The surface our binder covers is mostly helical, a mix of hydrophobic, polar and charged side chains that runs out to an acidic C-terminal tail. It belongs to a Dicer dsRNA-binding fold domain-containing protein from durum wheat, Triticum turgidum subsp. durum.

Here is the target: MTEVTNSSCFGDGDQSITNRKKLREALLRQCKELDLICHGAHWILPRYTVLPSVSDGMYHASVRLRCLDFDMSLTGGLRPTPYEAKCSAAANMILELHKKAEEQEE

And here is the starting antibody Fv: VH: EVQLVQSGPEVKKPGASIKVSCRASGYTSTYYRMTWVRQAPGQGLEWMGWILMFRGPTNSAQKFQGRVTMTTDTSTSTAYMEVRSLRSDDTAVYYCAREAMIIYGPDYDEYWGQGTLVTVSS VL: DIVMTQSPLSLPVTLGQPASISCRSSRGLRNKKGKSYLNWFQQRPGQSPRRLIHNVSNRDSGVPDRFSGSGSRTDFTLKISRVEAEDVGVYYCMQRLRGRWTFGQGTKVEIK

Predicted complex (target, then binder):
């Protein structure tokens, strides 16, 4: 039985799995995006510290950016792998950079 | 080197819509605003708005609110600007420009596309 | 919105002589940290605009040092110390406080 069973098994469960995969892929791109921002700005690349969470086998990371007039560290959320934890921290830093750019215009 | 390449010129009738594309090539991130500016023949520069490539928030001039939609495709580093319900006074060269949001650093440079002539005539 | 007013709108110049373009905003352009968001652009005939000066007085990369910007609050000036033939074109001041851009009307610089 190899007909269209695959397509009929892709109902609401497939939609949920696809959405989670898309969200994870978007998260993983954030590490590269922060590197690209730093490279384009001629900043030192981000420095990460990743630690395991004591209670659940998860990881959290912090990321530090240093440039001429600021030096910031931010922590990301708990994630199942060290690399995802790094990218969670990178995502938070990118949001903060956007916020600071908007504040500069105020 | 960053280059912004826009879609080619178009001729439209009044009431139609136009969607202009702007692709950033080379060494790019999504941490910038893509800004749209137009210039009617023989006239000055007119700001239309911008879209933040990273997340997609927009800010637009009041004159264009309700008629202009700006979107992005981050996988291709492309921004789009659509003007609906075209009138003859929408005839202009439409430019995209990349604005660096980073306040300090050597890359404050701003990059401009080559312009897209849109002619709206009966 | 903030209105930007340039003068003169037409500026015939002699090669090698100085040129000056004024720009006035309808309100102050300082952010909360005192930085003024006033830029100057050059548009040569048939070309896209090019930013020359950002934040009042900072020359963009590759801009000759004969271009300088100055000013404060609502009054700003672009100066060309010695005009060259390649400086022909239209010059715009622009404000971008709070992320909203407003251009002046433009000043057409041409050789006498």
């Amino acid at each position: 039985m190899t007909e269209v069973t695959n397509s009929s098994c892709f109902g609401d469960g497939d939609q949920s799995i696809t959405n989670r995969k898309k969200l994870r892929e978007a998260l993983l791109r954030q590490c590269k995006e922060l590197d690209l921002i730093c490279h384009g700005a001629h900043w030192i690349l981000p420095r990460y510290t990743v630690l395991p969470s004591v209670s659940d086998g998860m990881y959290h990371a912090s990321v530090r950016l240093r440039c001429l007039d600021f030096d910031m560290s931010l922590t990301g959320g708990l994630r199942p792998t060290p690399y995802e934890a790094k990218c969670s921290a990178a995502a938070n830093m990118i949001l903060e950079l956007h916020k600071k750019a908007e504040e500069q215009e105020e | 080197e960053v280059q912004l390449v826009q879609s080619g010129p178009e001729v439209k009738k009044p009431g139609a819509s136009i969607k202009v594309s702007c692709r950033a090539s080379g060494y790019t991130s999504t941490y910038y605003r893509m800004t749209w500016v137009r210039q009617a023949p023989g006239q000055g520069l007119e700001w239309m708005g911008w879209i933040l490539m990273f997340r997609g928030p927009t800010n637009s001039a009041q004159k264009f609110q309700g008629r202009v939609t700006m979107t992005t495709d981050t996988s291709t580093s492309t921004a789009y600007m659509e003007v609906r319900s075209l009138r003859s006074d929408d005839t202009a060269v439409y430019y995209c420009a990349r604005e660096a949001m980073i306040i300090y650093g050597p890359d404050y440079d701003e990059y401009w596309g080559q312009g897209t002539l849109v002619t709206v005539s009966s | 919105d903030i209105v930007m007013t340039q003068s003169p709108l037409s500026l015939p110049v002699t090669l090698g002589q100085p040129a000056s373009i004024s720009c006035r905003s309808s309100r102050g352009l300082r952010n909360k940290k005192g930085k003024s968001y006033l830029n100057w652009f050059q548009q040569r005939p048939g070309q896209s605009p090019r930013r020359l000066i950002h934040n009042v007085s900072n020359r963009d990369s590759g801009v000759p040092d004969r271009f300088s910007g100055s000013g404060s609050r609502t009054d700003f000036t672009l100066k060309i110390s010695r005009v060259e033939a390649e400086d022909v074109g239209v010059y715009y001041c622009m404000q971008r406080l709070r992320g909203r851009w407003t251009f002046g009307q433009g000043t057409k610089v041409e050789i006498k």

Nothing we will see is measured: the structures are predicted, and each effect on binding is a model's judgment of the predicted interface. Heavy and light chain residues carry H: and L:, numbered sequentially along each chain, and target residues have no prefix. Every step mutates the incumbent, the best design so far, and is compared with it.

## Step 1: H:Y31N

We begin in CDR-H1 with H:Y31N. The model cannot place the starting antibody reliably, so we cannot say what the tyrosine touches.

The mutant is more likely to bind, by the model, and becomes the incumbent. A pose emerges, with H:N31 against I94. Perhaps a small polar side chain fits where a bulky ring does not.

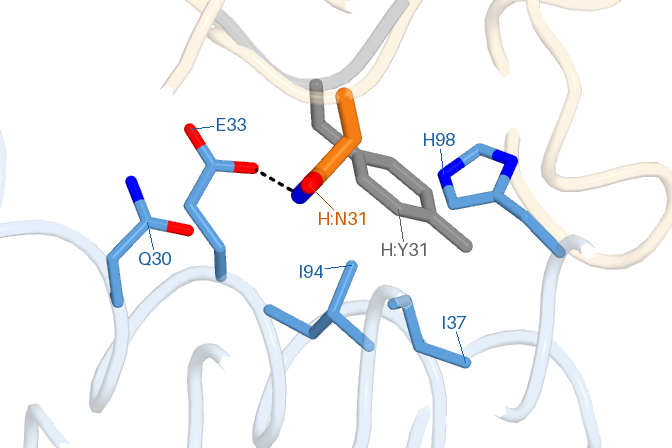
H:Y31N near Q30, E33 and I94, with the old binder overlaid on the new pose, the old side chain gray, the new one orange and target residues blue. Throughout, dashed lines are the polar contacts of just the one model drawn; the description keeps to bonds found in a majority of the models.

## Step 2: H:R33K and H:R55F

Now two arginines change, through H:R33K and H:R55F. H:R33 forms a salt bridge with E102, and H:R55, in CDR-H2, hydrogen-bonds to N92.

The pair scores above the incumbent, and we keep both. The pose shifts: H:K33 retains the bridge and leans on H98, while H:F55 settles on A91, I94 and L95. A ring plausibly suits that hydrophobic patch better than a charge does, though we cannot split the credit.

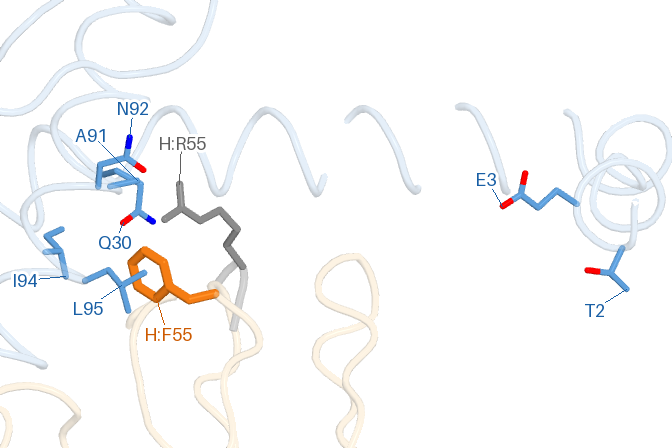
H:R55F beside A91, N92, I94 and L95.

## Step 3: H:F54G

Next door, H:F54 rests on A26, L27 and Q30. H:F54G removes its side chain.

This is computed to be strongly unfavorable. The antibody no longer finds a reliable pose, which suggests that the ring anchors it to this helix.

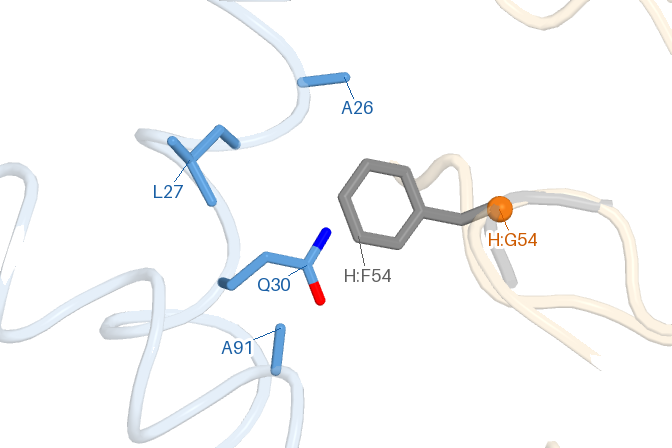
H:F54G overlaid on the incumbent's pose, with A26, L27 and Q30.

## Step 4: H:F54V and H:I102V

H:F54V shrinks the same ring, and H:I102V trims a CDR-H3 residue touching I37, L97 and H98.

The result scores below the incumbent. H:V54 only grazes A26 and Q30, H:V102 keeps just L97, and CDR-H1 loses hydrogen bonds to Q30 and E33. Valine is probably too short at H:54, although either mutation could contribute.

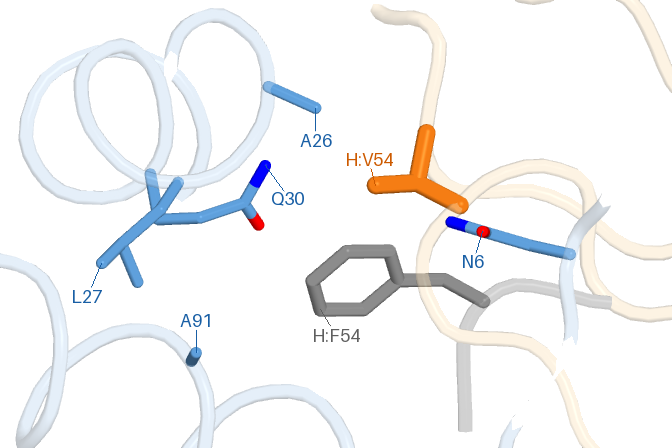
H:F54V with A26, L27 and Q30.

## Step 5: H:N31Y and H:F55L

H:N31Y restores tyrosine where asparagine now hydrogen-bonds to Q30 and E33. H:F55L replaces the ring lying on A91, I94 and L95.

By the model, this variant is far less likely to bind, and it has no dependable pose. That echoes the starting design, which also has H:Y31, but the leucine may share the blame.

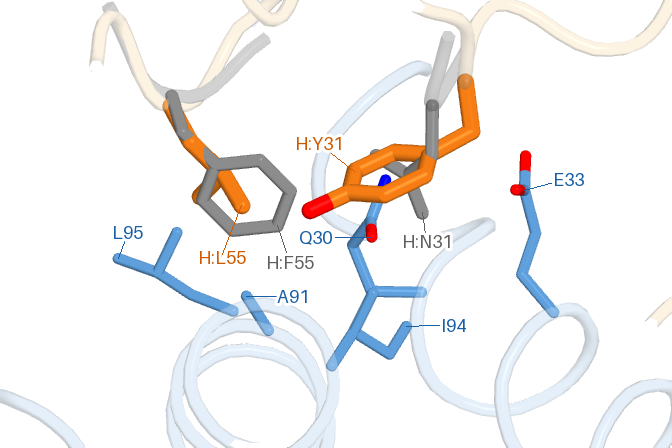
H:F55L and H:N31Y overlaid on the incumbent's pose, near Q30, E33, A91, I94 and L95.

## Step 6: H:F54M, H:M101N and L:L97K

Here we combine H:F54M, at the ring on A26, L27 and Q30; H:M101N, at a methionine touching I94, L95 and H98; and L:L97K, at a CDR-L3 leucine against E105.

Together they are computed to be unfavorable. The pose moves, H:M54 misses L27, H:N101 makes no lasting contact, and L:K97 lies against E106. Lost hydrophobic packing is a likely cause.

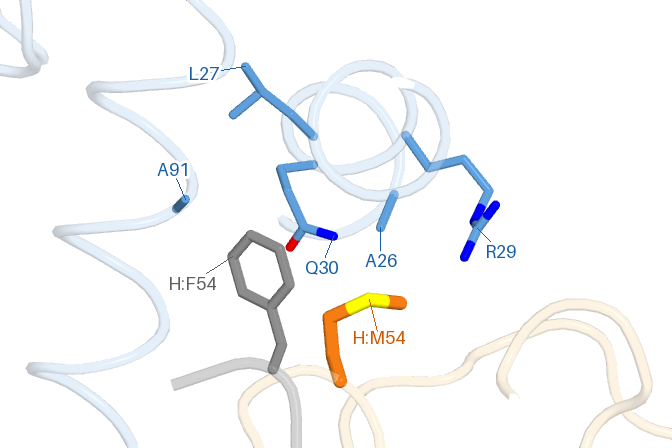
H:F54M with A26, L27 and Q30.

## Step 7: H:K33Y

H:K33Y replaces the lysine that leans on H98 and pairs with E102.

Tyrosine scores below lysine. It still packs against H98 and hydrogen-bonds to both partners, but the salt bridge is gone and neighboring contacts rearrange. Apparently neutral hydrogen bonds do not make up for the charge pair.

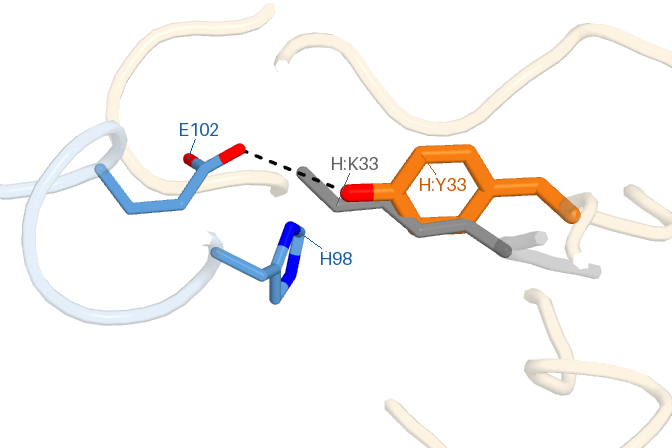
H:K33Y with H98 and E102.

## Step 8: H:S29K, H:K33R and H:F54V

H:S29K replaces a serine hydrogen-bonded to E33, H:K33R changes the partner of H98 and E102, and H:F54V again shortens the residue on A26, L27 and Q30.

The combination falls far below the incumbent, and the model cannot settle on a pose. The missing ring is a suspect, but we cannot separate the three effects.

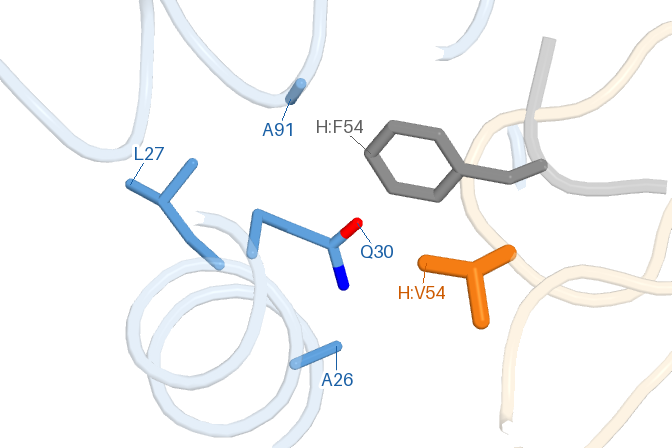
H:F54V with A26, L27, Q30 and A91.

## Step 9: L:L97R

On the light chain, L:L97R puts arginine in place of the leucine against E105.

Predicted binding is about the same, so the incumbent stays. L:R97 merely brushes E105 and E106. Its neighbor L:R98 gains a salt bridge with E106 while H:I102 loses H98, so gains and losses may cancel.

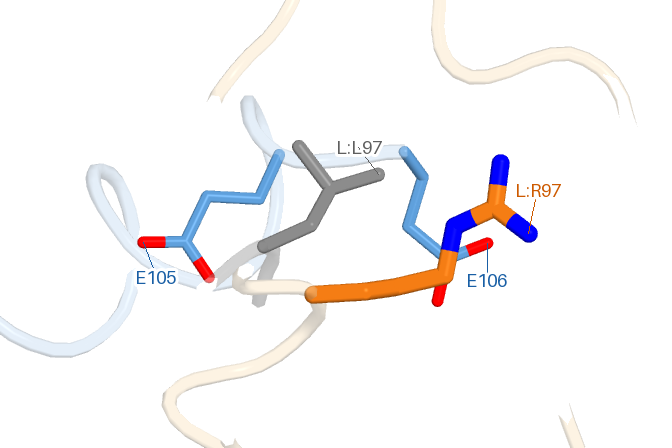
L:L97R with E105 and E106.

## Step 10: L:Y37R

In CDR-L1, L:Y37 also lies against E105, and we try L:Y37R.

This mutation is computed to be favorable, giving us a new incumbent. Arginine keeps the packing and adds a salt bridge to E105, while L:N31 gains a hydrogen bond to E105 and L:K32 one to the backbone of E103. A well-placed positive charge seems to secure the acidic tail.

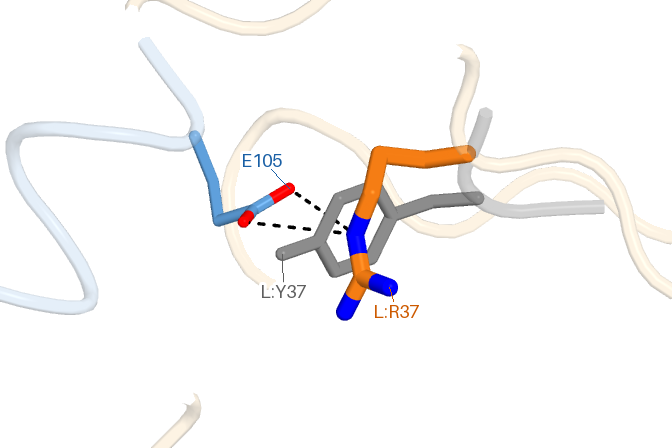
L:Y37R with E105.

## Step 11: H:I102S

H:I102 now touches L97 and H98. H:I102S makes it small and polar.

The model sees little difference, and we keep isoleucine. Serine has no persistent contact with the target, so this packing appears dispensable: not every contact carries weight.

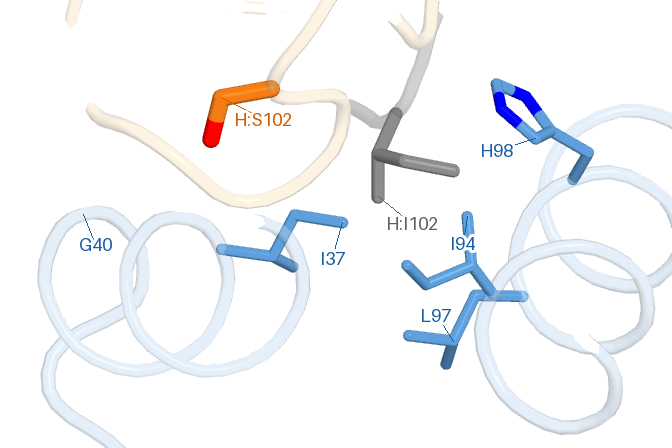
H:I102S near I37, L97 and H98.

## Step 12: H:F54G

We try H:F54G on the current incumbent, where the ring still covers A26, L27 and Q30.

The glycine variant is less likely to bind, by the model. H:G54 loses hold of the helix, and the pose shifts but survives. Perhaps the added light chain contacts cushion the loss this time.

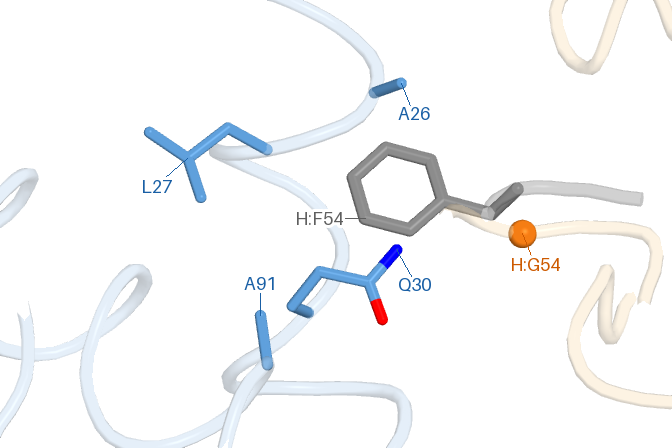
H:F54G with A26, L27 and Q30.

## Step 13: H:F54R

H:F54R offers A26, L27 and Q30 a long, charged side chain in place of the ring.

It scores below the incumbent. Of those three, arginine touches only Q30. Size alone seems insufficient, and the site probably favors a broad hydrophobic face.

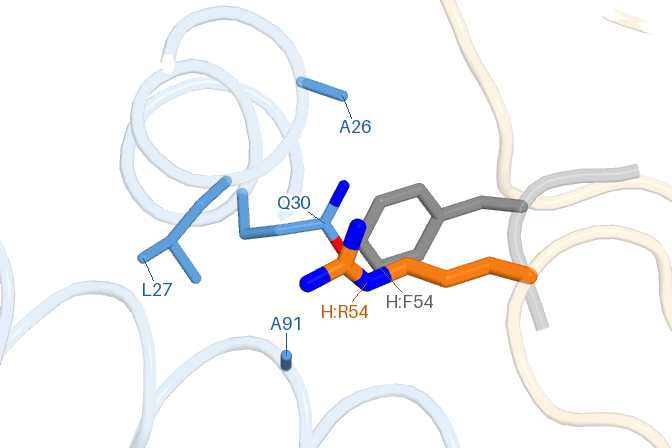
H:F54R with A26, L27 and Q30.

## Step 14: H:N31D and H:Y104G

H:N31D changes the asparagine that hydrogen-bonds to Q30 and E33 and packs against E33 and I94. H:Y104G removes a CDR-H3 ring resting on W43.

The model rates this pair less likely to bind. In a shifted pose, H:D31 loses both hydrogen bonds and brings negative charge close to E33, while H:G104 has no stable partner. Repulsion and lost packing could both matter.

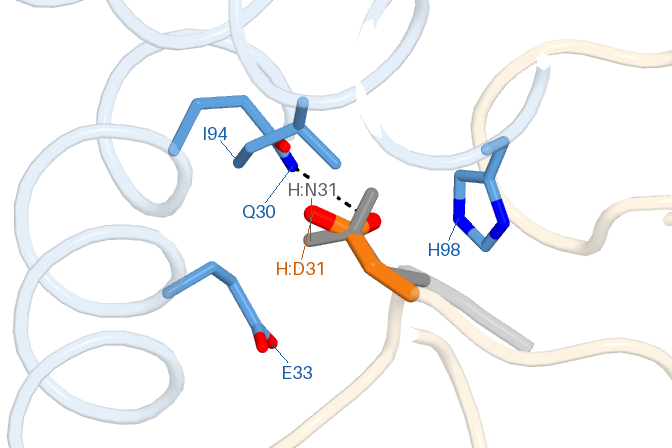
H:N31D with Q30, E33 and I94.

## Step 15: H:K33L and H:M101T

H:K33L replaces the lysine bridging to E102, and H:M101T shortens the methionine on H98.

The two are computed to be unfavorable. H:L33 makes no sustained contact and H:T101 hardly reaches H98, though L:R96 picks up a bridge to E102. The result fits a preference for positive charge at H:33, without isolating it.

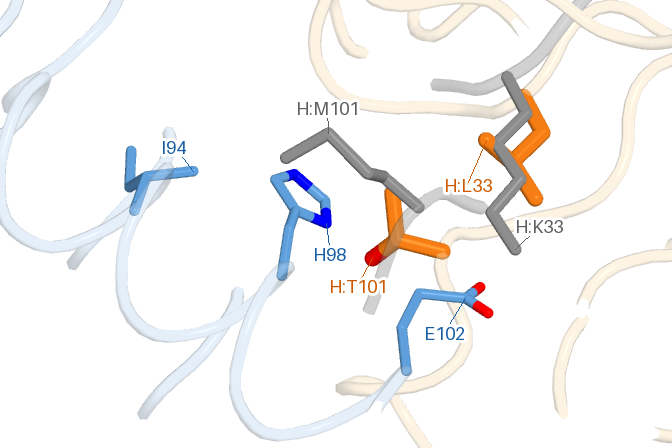
H:M101T and H:K33L with I94, H98 and E102.

## Step 16: L:K32Q

L:K32Q alters a lysine that packs against Q104 and hydrogen-bonds to the backbones of E103 and Q104.

The variant scores level with the incumbent, which stays. Glutamine reproduces all these contacts, so the charge here seems unnecessary.

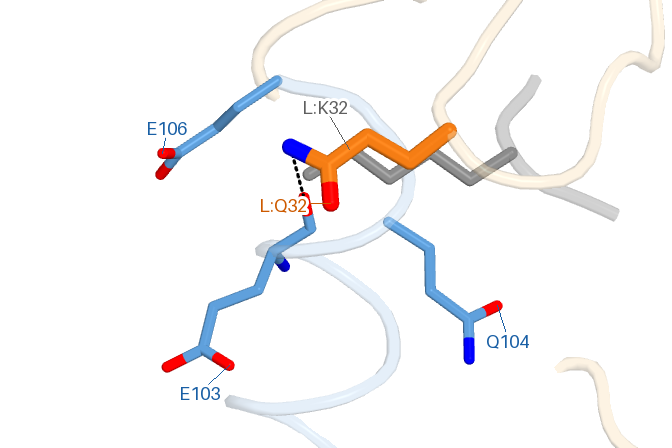
L:K32Q with E103, Q104 and E106.

## Step 17: H:A100P, H:P106N and L:L97R

H:A100P and H:P106N change two CDR-H3 residues with no regular target contact, and L:L97R again replaces the leucine against E105.

This trio scores above the incumbent, and all three are kept. L:R97 hydrogen-bonds to the backbones of E105 and E106, H:Y104 gains A41, and H:N31 loses its packing on E33 and I94. H:P100 and H:N106 still make no steady contact, but they may reshape the loop. Since L:L97R alone made little difference on an earlier incumbent, we cannot simply credit the arginine.

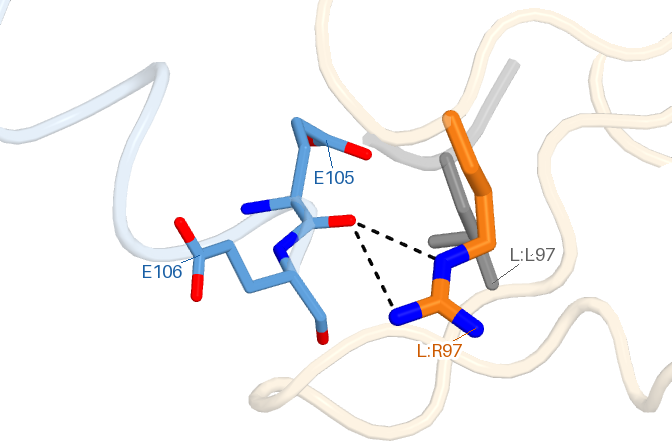
L:L97R with E105 and E106.

## What this target wants

Step 17 gives our best design, carrying H:Y31N, H:R33K, H:R55F, H:A100P, H:P106N, L:Y37R and L:L97R. It is far more likely to bind than the start, by the model, although the predicted interface is only moderately confident.

Here is its sequence: VH: EVQLVQSGPEVKKPGASIKVSCRASGYTSTNYKMTWVRQAPGQGLEWMGWILMFFGPTNSAQKFQGRVTMTTDTSTSTAYMEVRSLRSDDTAVYYCAREPMIIYGNDYDEYWGQGTLVTVSS VL: DIVMTQSPLSLPVTLGQPASISCRSSRGLRNKKGKSRLNWFQQRPGQSPRRLIHNVSNRDSGVPDRFSGSGSRTDFTLKISRVEAEDVGVYYCMQRRRGRWTFGQGTKVEIK

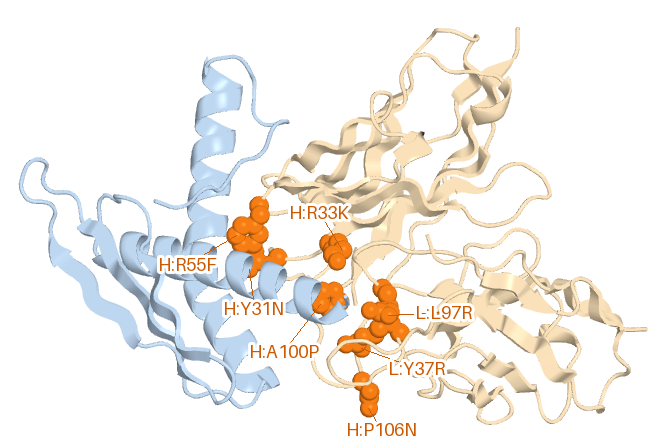
The whole final complex, with the target pale blue, the binder pale orange and side chains that differ from the start as orange spheres.

The predictions favor two aromatic rings in CDR-H2. The best supported is H:F54, on A26, L27 and Q30. Beside it, H:F55 covers A91, I94 and L95, though it is never tested alone. In CDR-H1, they favor small, neutral hydrogen-bonding residues facing Q30 and E33, especially H:N31.

The acidic end of the target calls for positive charge in particular places: H:K33 at E102 and L:R37 at E105, with L:R97 reaching the tail's backbone. H:M101 on H98 and H:Y104 on I37 and A41 look worth keeping, on weaker evidence, whereas H:102 tolerates serine and L:32 glutamine.

By these predictions, we should avoid shrinking or charging H:54, putting a bulky ring or an acid at H:31, and giving up the salt bridge at H:33.